# Tuning a minibinder against cyclin-dependent kinase inhibitor 3

The target, cyclin-dependent kinase inhibitor 3 from Neognathae: MVKPLRDRDLDPDRDRDPGPDVVEGPGPTMSPPLSSQPAAAPADGFASSDDEAAEEDPSPLHISWLSLSPLYSSEFLGLCSLPGCKFKDIRRNLQKDVGELKSCGIQDVFVLCTRGELSKYRVPNLIDTYQQHGMCVHHHPIPDGNAPDIATCCKILEELRTCLENKQKTMIHCYGGLGRSCLVAACLLLQLSDTLAPQQVIESLRNLRGSGAIQTIKQYNFLHDFRENLAAHLATKDPVLRSASR

The starting design, a 93-residue minibinder: FPEDLAELRLSFDRLAAYAATAGITERRELRRLRRIQRLVDRYLARVGGKELGTRAERREIARIERMMDRLDRAFAEIVMAQRRARRSGRRRR

A model of the two together, with the target as the first chain:
């Protein structure tokens, strides 16, 4: 029954609009109270261009603390969703969310959203707000659903290890804290342990953040190829070490 | 562009291996995997080894991205099926 590939067979009828930095996963991990009364209600109100109609979500950010024992103290690396996000039926308060991270003792934040995403989610001031709360920001944009290249990944992991070695409580987030953030966390775990397999790390993160952890096959592939790609990357950076003993 | 083709091949092979490890027996998901396999195999056979101009290459990369979107959907469905199976197995009492 298989026909030659056509544009129709490759149709992006997948429900991924031009802004599909979002798989459904991040939304459901939001507070249920935000959507307790979705108003399919009559439009007795007026059609206002004001977006203040939805109630602000007062619930705390859901932070998952990744165990890095025995190498590092517990609760030094956290994962969460995007603070202050406003998108569709999500409406969070940026100052409150960032204040919450500060009160948890977060000193360093790895932001994986692109600038376009921060604007789309109505938090263009996110990085400034972190800095106003005295946090060090590590902005490493990764397109949603993707993985970084290996050189960028190495840079992120070096910065993460430095933070952890200095005993700085560190947060990683993207939009939902599931795809890109868990990918980076998984790479760190693979780097810190020679004995963990990528599948074990994925399952650990899914137990921690839910089934949405590691969202795309590109991210899955990056993890399975991580150690090999890292070795190849290091070899190409230093050709003298490449084959002296062959 | 050869790197994009290699990524597509690897991505399907990894998805199929994941499905086998997860023990997926649901007929719908197995048919989805077979359909995707045929699409990927035919595509790679048709474009493999060709030299493309920049415009044609960009078009083919977009086709590859759409096929990768289908793989991501199948991946999510397999994860959900695996979790359903684990829940059933936990009710051993």
């Amino acid at each position: 029954m298989v026909k030659p590939l056509r544009d129709r067979d490759l149709d992006p009828d997948r429900d991924r609009d031009p802004g599909p930095d979002v798989v459904e996963g991040p939304g459901p991990t939001m507070s249920p109270p935000l959507s307790s009364q979705p108003a399919a209600a009559p439009a007795d109100g007026f059609a206002s261009s004001d977006d203040e109609a939805a109630e602000e979500d007062p619930s705390p950010l859901h932070i998952s603390w990744l165990s890095l024992s025995p190498l590092y103290s517990s609760e030094f690396l956290g994962l969460c969703s995007l603070p202050g996000c406003k998108f569709k039926d999500i409406r969070r308060n940026l100052q409150k969310d960032v204040g919450e991270l500060k009160s948890c003792g977060i000193q360093d934040v790895f932001v994986l959203c692109t600038r376009g995403e921060l604007s789309k989610y109505r938090v263009p001031n996110l990085i400034d707000t972190y800095q106003q709360h005295g946090m060090c920001v590590h902005h490493h944009p990764i397109p949603d659903g993707n993985a970084p290249d290996i050189a960028t990944c190495c840079k992120i992991l070096e910065e993460l290890r430095t933070c952890l070695e200095n005993k700085q409580k560190t947060m990683i987030h993207c939009y939902g804290g599931l795809g890109r953030s868990c990918l980076v966390a998984a790479c760190l775990l693979l780097q810190l342990s020679d004995t963990l397999a990528p599948q074990q790390v994925i399952e650990s993160l899914r137990n921690l953040r839910g089934s949405g952890a590691i969202q795309t096959i590109k991210q899955y592939n990056f993890l399975h190829d991580f150690r090999e790609n890292l070795a190849a990357h290091l070899a190409t950076k230093d050709p003298v070490l490449r084959s002296a003993s062959r | 562009f050869p790197e994009d083709l290699a990524e597509l091949r690897l991505s399907f092979d990894r998805l199929a291996a994941y499905a086998a490890t997860a023990g997926i027996t649901e007929r719908r998901e197995l048919r989805r995997l077979r359909r995707i396999q045929r699409l990927v195999d035919r595509y790679l056979a048709r474009v493999g080894g060709k030299e493309l101009g920049t415009r044609a290459e960009r078009r083919e990369i977009a086709r590859i991205e759409r096929m990768m979107d289908r793989l991501d959907r199948a991946f999510a469905e397999i994860v959900m099926a695996q979790r359903r199976a684990r829940r059933s197995g936990r009710r051993r009492r």

The site centers on target residues Glu203 to Asp225, where a loop joins two helical stretches. Target Ile217 and Tyr220 offer hydrophobic surface, while Glu203, Arg206 and Asp225 supply charges. The binder meets them with helices 1 and 3.

All structures and binding outcomes here are computed predictions, not measurements. Every mutation is in the binder and is made on the best design so far.

## 1. S11Q/M68R

Ser11 rests against target Ile217, while Met68 has no stable partner. Does the S11Q/M68R version have better predicted binding than the start?

Result: No, predicted binding declines sharply. The variant cannot be placed reliably on the target. Crowding near Ile217 or the added charge may be responsible, but the two cannot be separated.

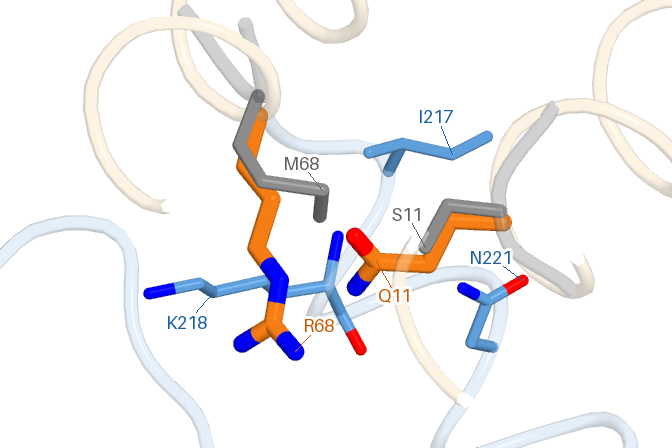
S11Q/M68R near target Ile217, Lys218 and Asn221, with old side chains gray, new ones orange and target residues blue. Here and below, any dashes link polar atoms that lie close in one sampled model; the description keeps to bonds found in a majority of the models.

## 2. R73Q

Arg73, on helix 3, makes no lasting target contact. Is the R73Q version predicted to be a better binder than the start?

Result: No, they are predicted to be on par. The binder shifts, but Gln73 also finds no partner, suggesting that this charge is dispensable.

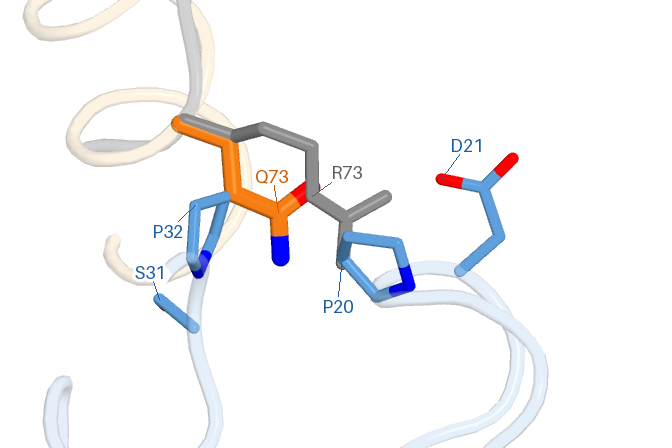
R73Q with target Pro20, Asp21, Ser31 and Pro32.

## 3. R38K/R86K

Arg38, on helix 2, does not engage the target, while Arg86 lies against target Glu203 in a salt bridge. What happens to binding when the binder carries R38K/R86K?

Result: Predicted binding stays level, so the start is retained. Lys86 keeps the salt bridge and Lys38 remains free, as might be expected of swaps that preserve charge.

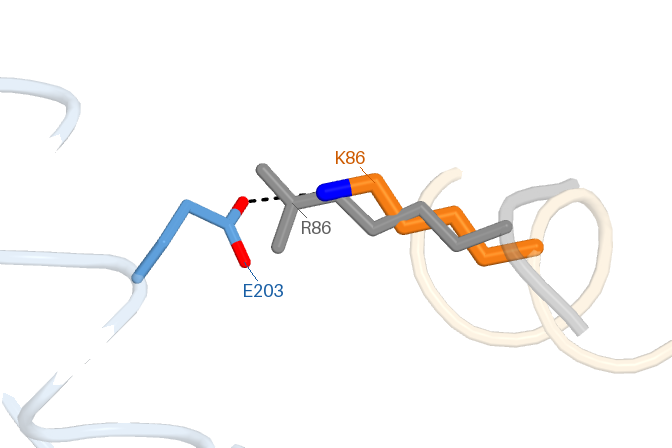
R86K beside target Glu203.

## 4. L15W/R66V

Leu15, on helix 1, sits against target Ile217, and Arg66 grazes the target's Arg14. Does binding rise after L15W/R66V?

Result: No, it is predicted to fall steeply. No dependable bound arrangement emerges. Tryptophan may be too bulky for the leucine's place, although R66V could also contribute.

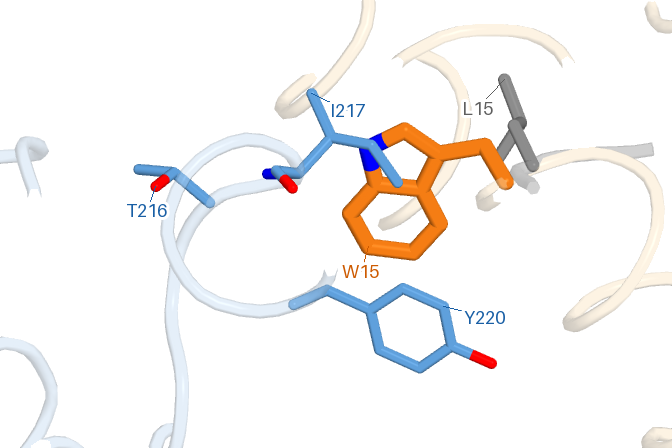
L15W near target Thr216, Ile217 and Tyr220.

## 5. Q82D

Gln82, on helix 3, only brushes target Glu203. Compared with the best design so far, does the Q82D version have improved binding?

Result: Yes, predicted binding improves greatly, and Q82D is carried forward. Asp82 holds no steady contact. The binder shifts, and its Tyr18 loses both a hydrogen bond to target Arg206 and contact with Tyr220. These changes do not explain the gain.

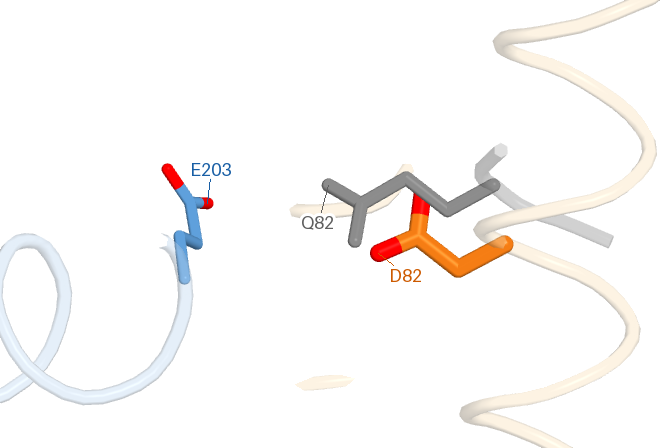
Q82D beside target Glu203.

## 6. F75M/R86L

Phe75, on helix 3, nestles among target Gln215, Thr216, Ile217 and Tyr220, while Arg86 pairs with Glu203. Is the F75M/R86L version a better binder than the best design so far?

Result: Yes, it is predicted to be the better binder, and both mutations are kept. Met75 touches the same residues, Leu86 gives up the salt bridge, and binder Tyr18 reaches target Gln199. Flexible, nonpolar methionine may fit this patch better than a rigid ring, though this pair alone cannot assign credit.

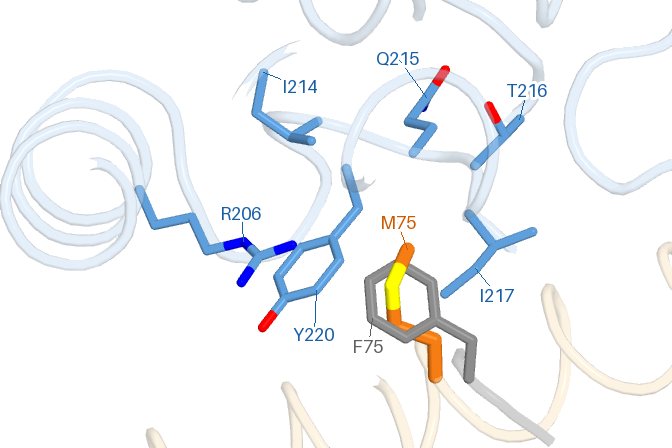
F75M among target Gln215, Thr216, Ile217 and Tyr220.

## 7. R73Y/M75Q

Arg73 now skims target Leu5, and Met75 covers the patch around target Ile217 and Tyr220. What happens to binding with R73Y/M75Q?

Result: Predicted binding deteriorates badly, and the binder's placement becomes uncertain. Glutamine is close to methionine in size but polar, so it may suit this hydrophobic patch poorly. Tyr73 may share the blame.

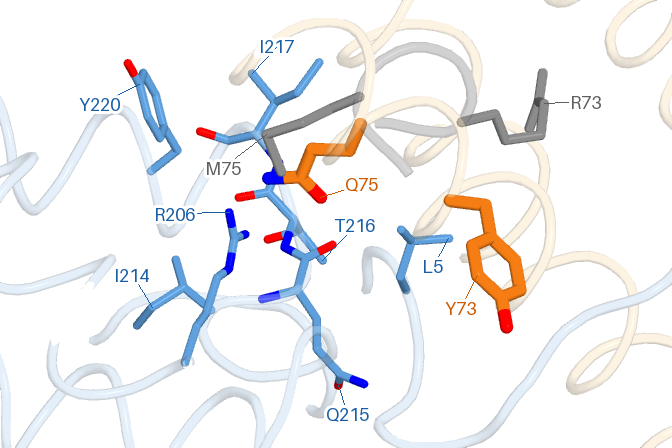
R73Y/M75Q with target Leu5, Gln215, Thr216, Ile217 and Tyr220.

## 8. L86R

Leu86, late in helix 3, has no regular target partner. Does binding rise after L86R restores the arginine?

Result: No, predicted binding stays flat, and Leu86 remains. The salt bridge to target Glu203 returns but seems to add little, perhaps because water competes for both charges. This points to F75M as the source of the gain in variant 6.

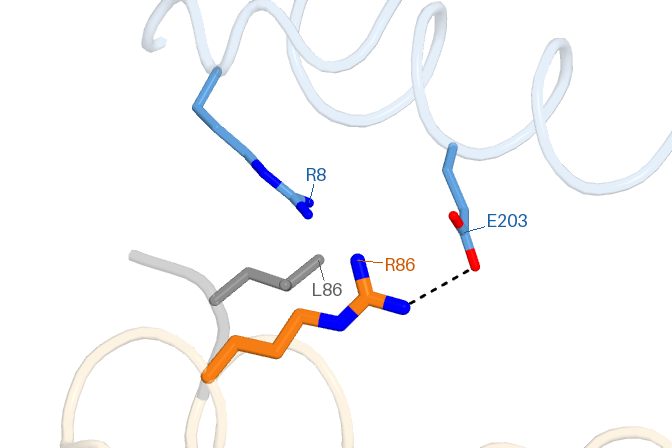
L86R with target Arg8 and Glu203.

## 9. E7T/E65L

Glu7, on helix 1, lightly touches target Lys218, while Glu65, on helix 3, has no consistent contact. Does the E7T/E65L version improve on the best design so far?

Result: No, predicted binding declines steeply. With no trustworthy model of the complex, the contacts cannot show why, or which mutation is responsible.

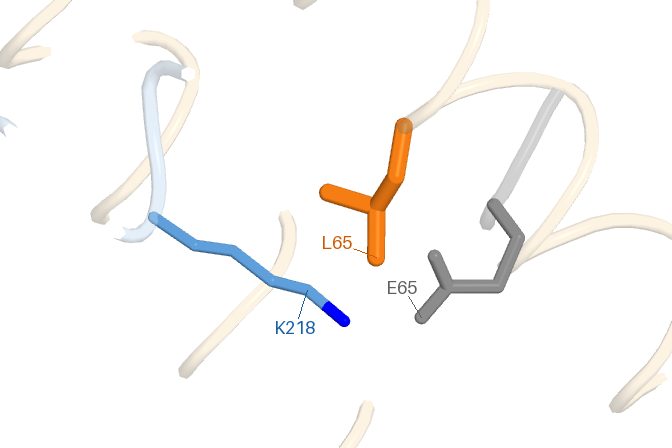
E65L with target Lys218.

## 10. R73Q/L86R

Arg73 just reaches target Leu5, and Leu86 is unengaged. Is the R73Q/L86R version a better binder than the best design so far?

Result: No, they are on par in the predictions, and neither mutation is kept. Gln73 has no partner, Arg86 bridges to target Glu203, and binder Arg14 gains contact with target His224. Extra contacts need not mean stronger predicted binding.

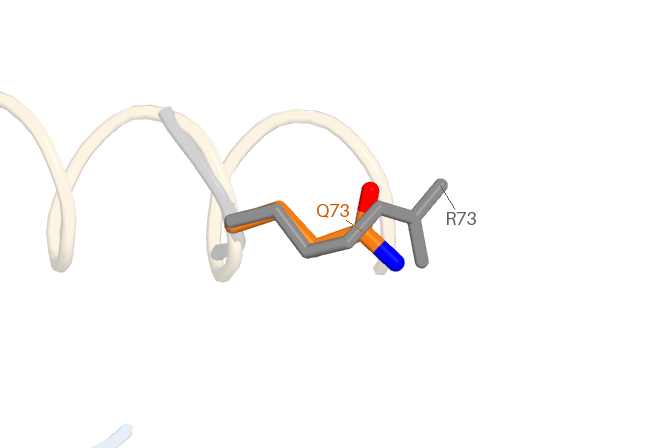
R73Q, with no target residue near enough to draw.

## 11. E7Y/R91K

Glu7 makes only glancing contact with target Lys218, and Arg91, in the binder's tail, has no fixed partner. What happens to binding with E7Y/R91K?

Result: Predicted binding improves, and both mutations are carried forward. Tyr7 lies against target Lys218 and Asn221 and hydrogen-bonds to the latter, while binder Ser11 leaves Ile217. Lys91 stays free. Tyrosine's broad ring and polar tip offer a plausible explanation, but neither mutation is tested alone.

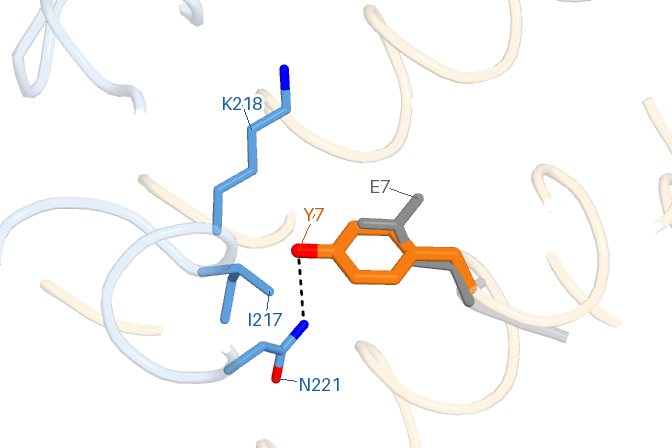
E7Y near target Ile217, Lys218 and Asn221.

## 12. D69K

Asp69, on helix 3, has no stable target contact at this stage. Does binding rise after D69K reverses its charge?

Result: No, predicted binding stays flat, and Asp69 is retained. Lys69 finds no partner either, so charge here probably matters little. Binder Tyr7 slips off target Lys218 at no evident cost.

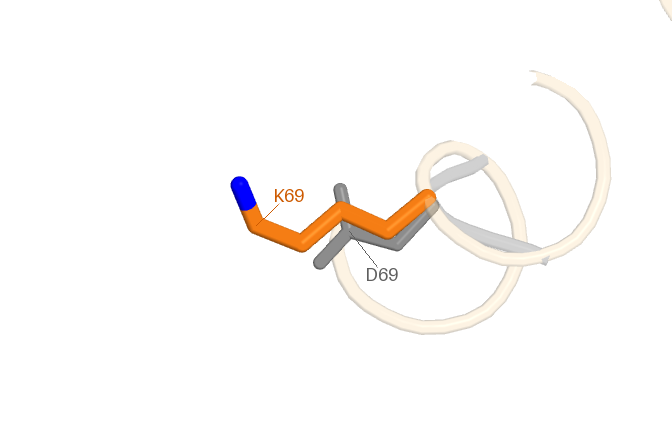
D69K, with no target residue close enough to show.

## 13. R14D

Binder Arg14, on helix 1, leans on target Tyr220, hydrogen-bonds to Asn221 and forms a salt bridge with Asp225. Compared with the best design so far, does the R14D version have improved binding?

Result: No, predicted binding declines severely, and no convincing complex forms in the model. Aspartate is probably too short to replace these contacts, and its charge may repel Asp225.

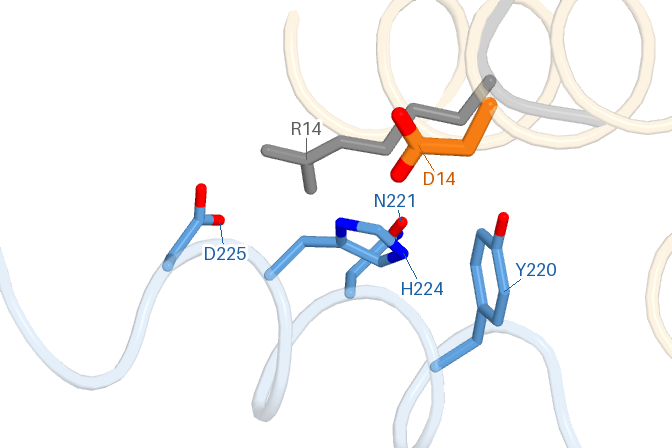
R14D near target Tyr220, Asn221, His224 and Asp225.

## 14. M75R

Met75 presses against target Thr216, Ile217 and Tyr220. Is the M75R version a better binder than the best design so far?

Result: No, it is predicted to be a far poorer binder. Arg75 still touches Ile217 and Tyr220 and hydrogen-bonds to the backbone of target Ile214, but its charge lands near target Arg206. Binder Tyr7, Val79 and Arg83 lose contacts as the pose moves. Repulsion and the cost of burying a charge probably outweigh the new bond.

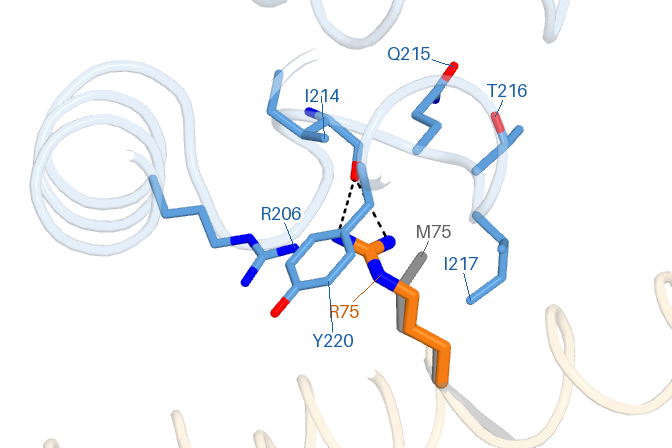
M75R among target Arg206, Ile214, Ile217 and Tyr220.

## 15. R73Q

In the best design so far, Arg73 has no persistent target contact. What happens to binding when this design carries R73Q?

Result: Predicted binding stays level, and Arg73 remains. Gln73 is again unengaged, which suggests that either polar side chain will do.

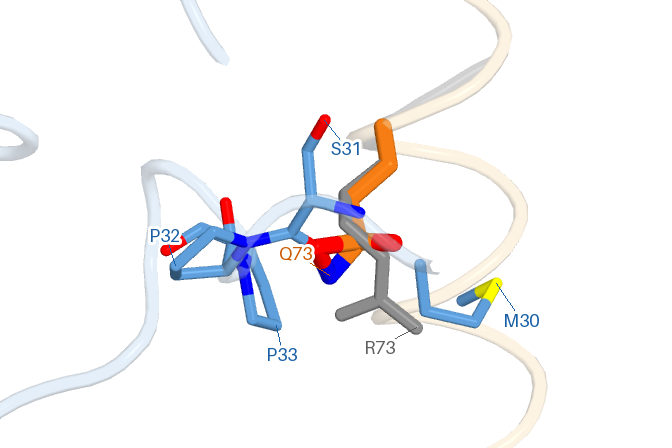
R73Q with target Met30, Ser31, Pro32 and Pro33.

## 16. D69N

Asp69 still lacks a steady partner. Does binding rise after D69N removes its charge while keeping its size?

Result: No, predicted binding stays flat, and the mutation is not kept. Asn69 also makes no lasting contact, which likely explains why negative, positive and neutral residues fare alike here.

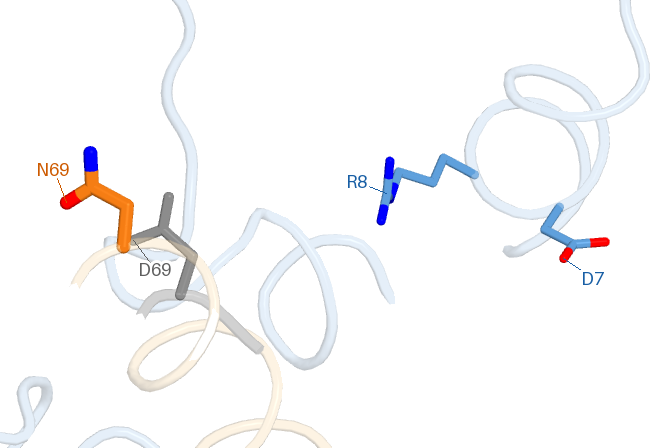
D69N with target Asp7 and Arg8.

## 17. D72Y/R73E

Asp72, on helix 3, touches target Thr216 and hydrogen-bonds to the backbone of Ile217, while Arg73 is free. Does the D72Y/R73E version improve on the best design so far?

Result: No, predicted binding declines sharply. Tyr72 hydrogen-bonds to target Arg206 and meets Gln215, Thr216 and Tyr220, while Glu73 has no partner. Binder Asp69 takes over the backbone bond, Met68 and Leu71 leave target Ile217, and Met75 leaves Thr216. The large ring may push helix 3 out of register, although R73E cannot be cleared.

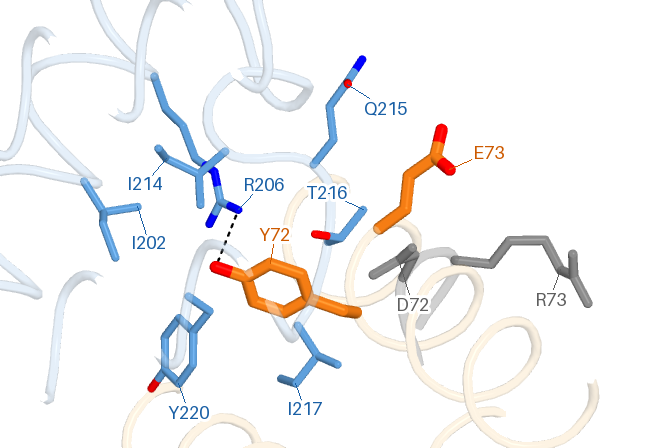
D72Y/R73E near target Arg206, Gln215, Thr216, Ile217 and Tyr220.

## 18. R70S/R73F

Neither Arg70 nor Arg73, both on helix 3, holds on to the target. Is the R70S/R73F version a better binder than the best design so far?

Result: No, it is predicted to be a much poorer binder. It docks differently, with Phe73 against target Ser211 and Gly212 and Ser70 unengaged. An exposed aromatic ring may encourage a less favorable arrangement, but losing Arg70 could matter too.

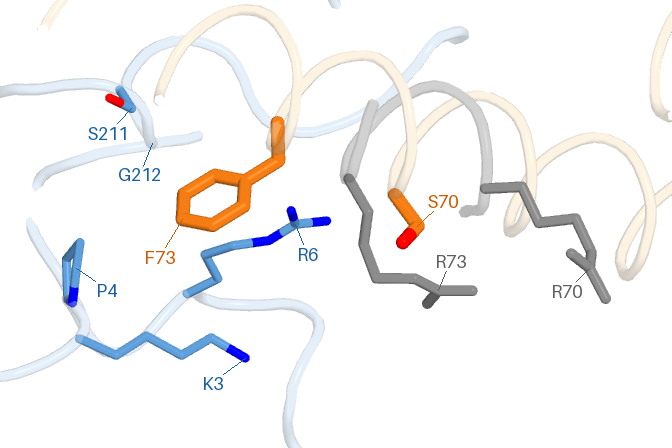
R70S/R73F with target Lys3, Pro4, Arg6, Ser211 and Gly212.

## The best design

Variant 11 is the best overall, with far better predicted binding than the start. It carries E7Y/F75M/Q82D/R86L/R91K.

Its sequence: FPEDLAYLRLSFDRLAAYAATAGITERRELRRLRRIQRLVDRYLARVGGKELGTRAERREIARIERMMDRLDRAMAEIVMADRRALRSGRKRR

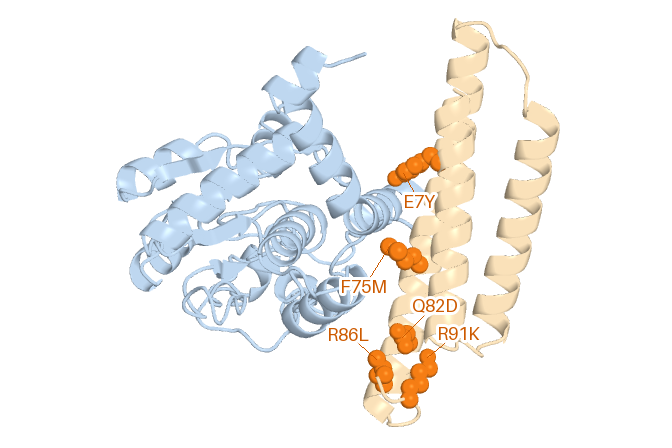
The final complex, with the target pale blue, the binder pale orange and side chains that differ from the start as orange spheres.

## What this target wants from a binder

At the center, the predictions favor nonpolar side chains around target Ile217, supplied by binder Met68, Leu71 and Met75. At position 75, which also meets target Tyr220, methionine appears preferable to phenylalanine. Beside it, the small Asp72 accepts a hydrogen bond from the Ile217 backbone.

On helix 1, they favor a long, positive residue at position 14 to reach target Tyr220, Asn221 and Asp225. Binder Tyr7 and Ser11 add hydrogen bonds to Asn221. Farther along helix 3, Val79 and Arg83 rest against target Arg206 and Ser211, and Arg83 pairs with Glu203. Aspartate is strongly favored at binder position 82 despite lying near the like-charged Glu203, a preference the contacts leave unexplained.

The predictions argue against aspartate at binder position 14 and arginine at 75. Less certainly, because the evidence comes from paired mutations, they disfavor glutamine at 75, larger residues at 11, 15 and 72, and aromatic rings at 73. Positions 69 and 86 tolerate every substitution tried.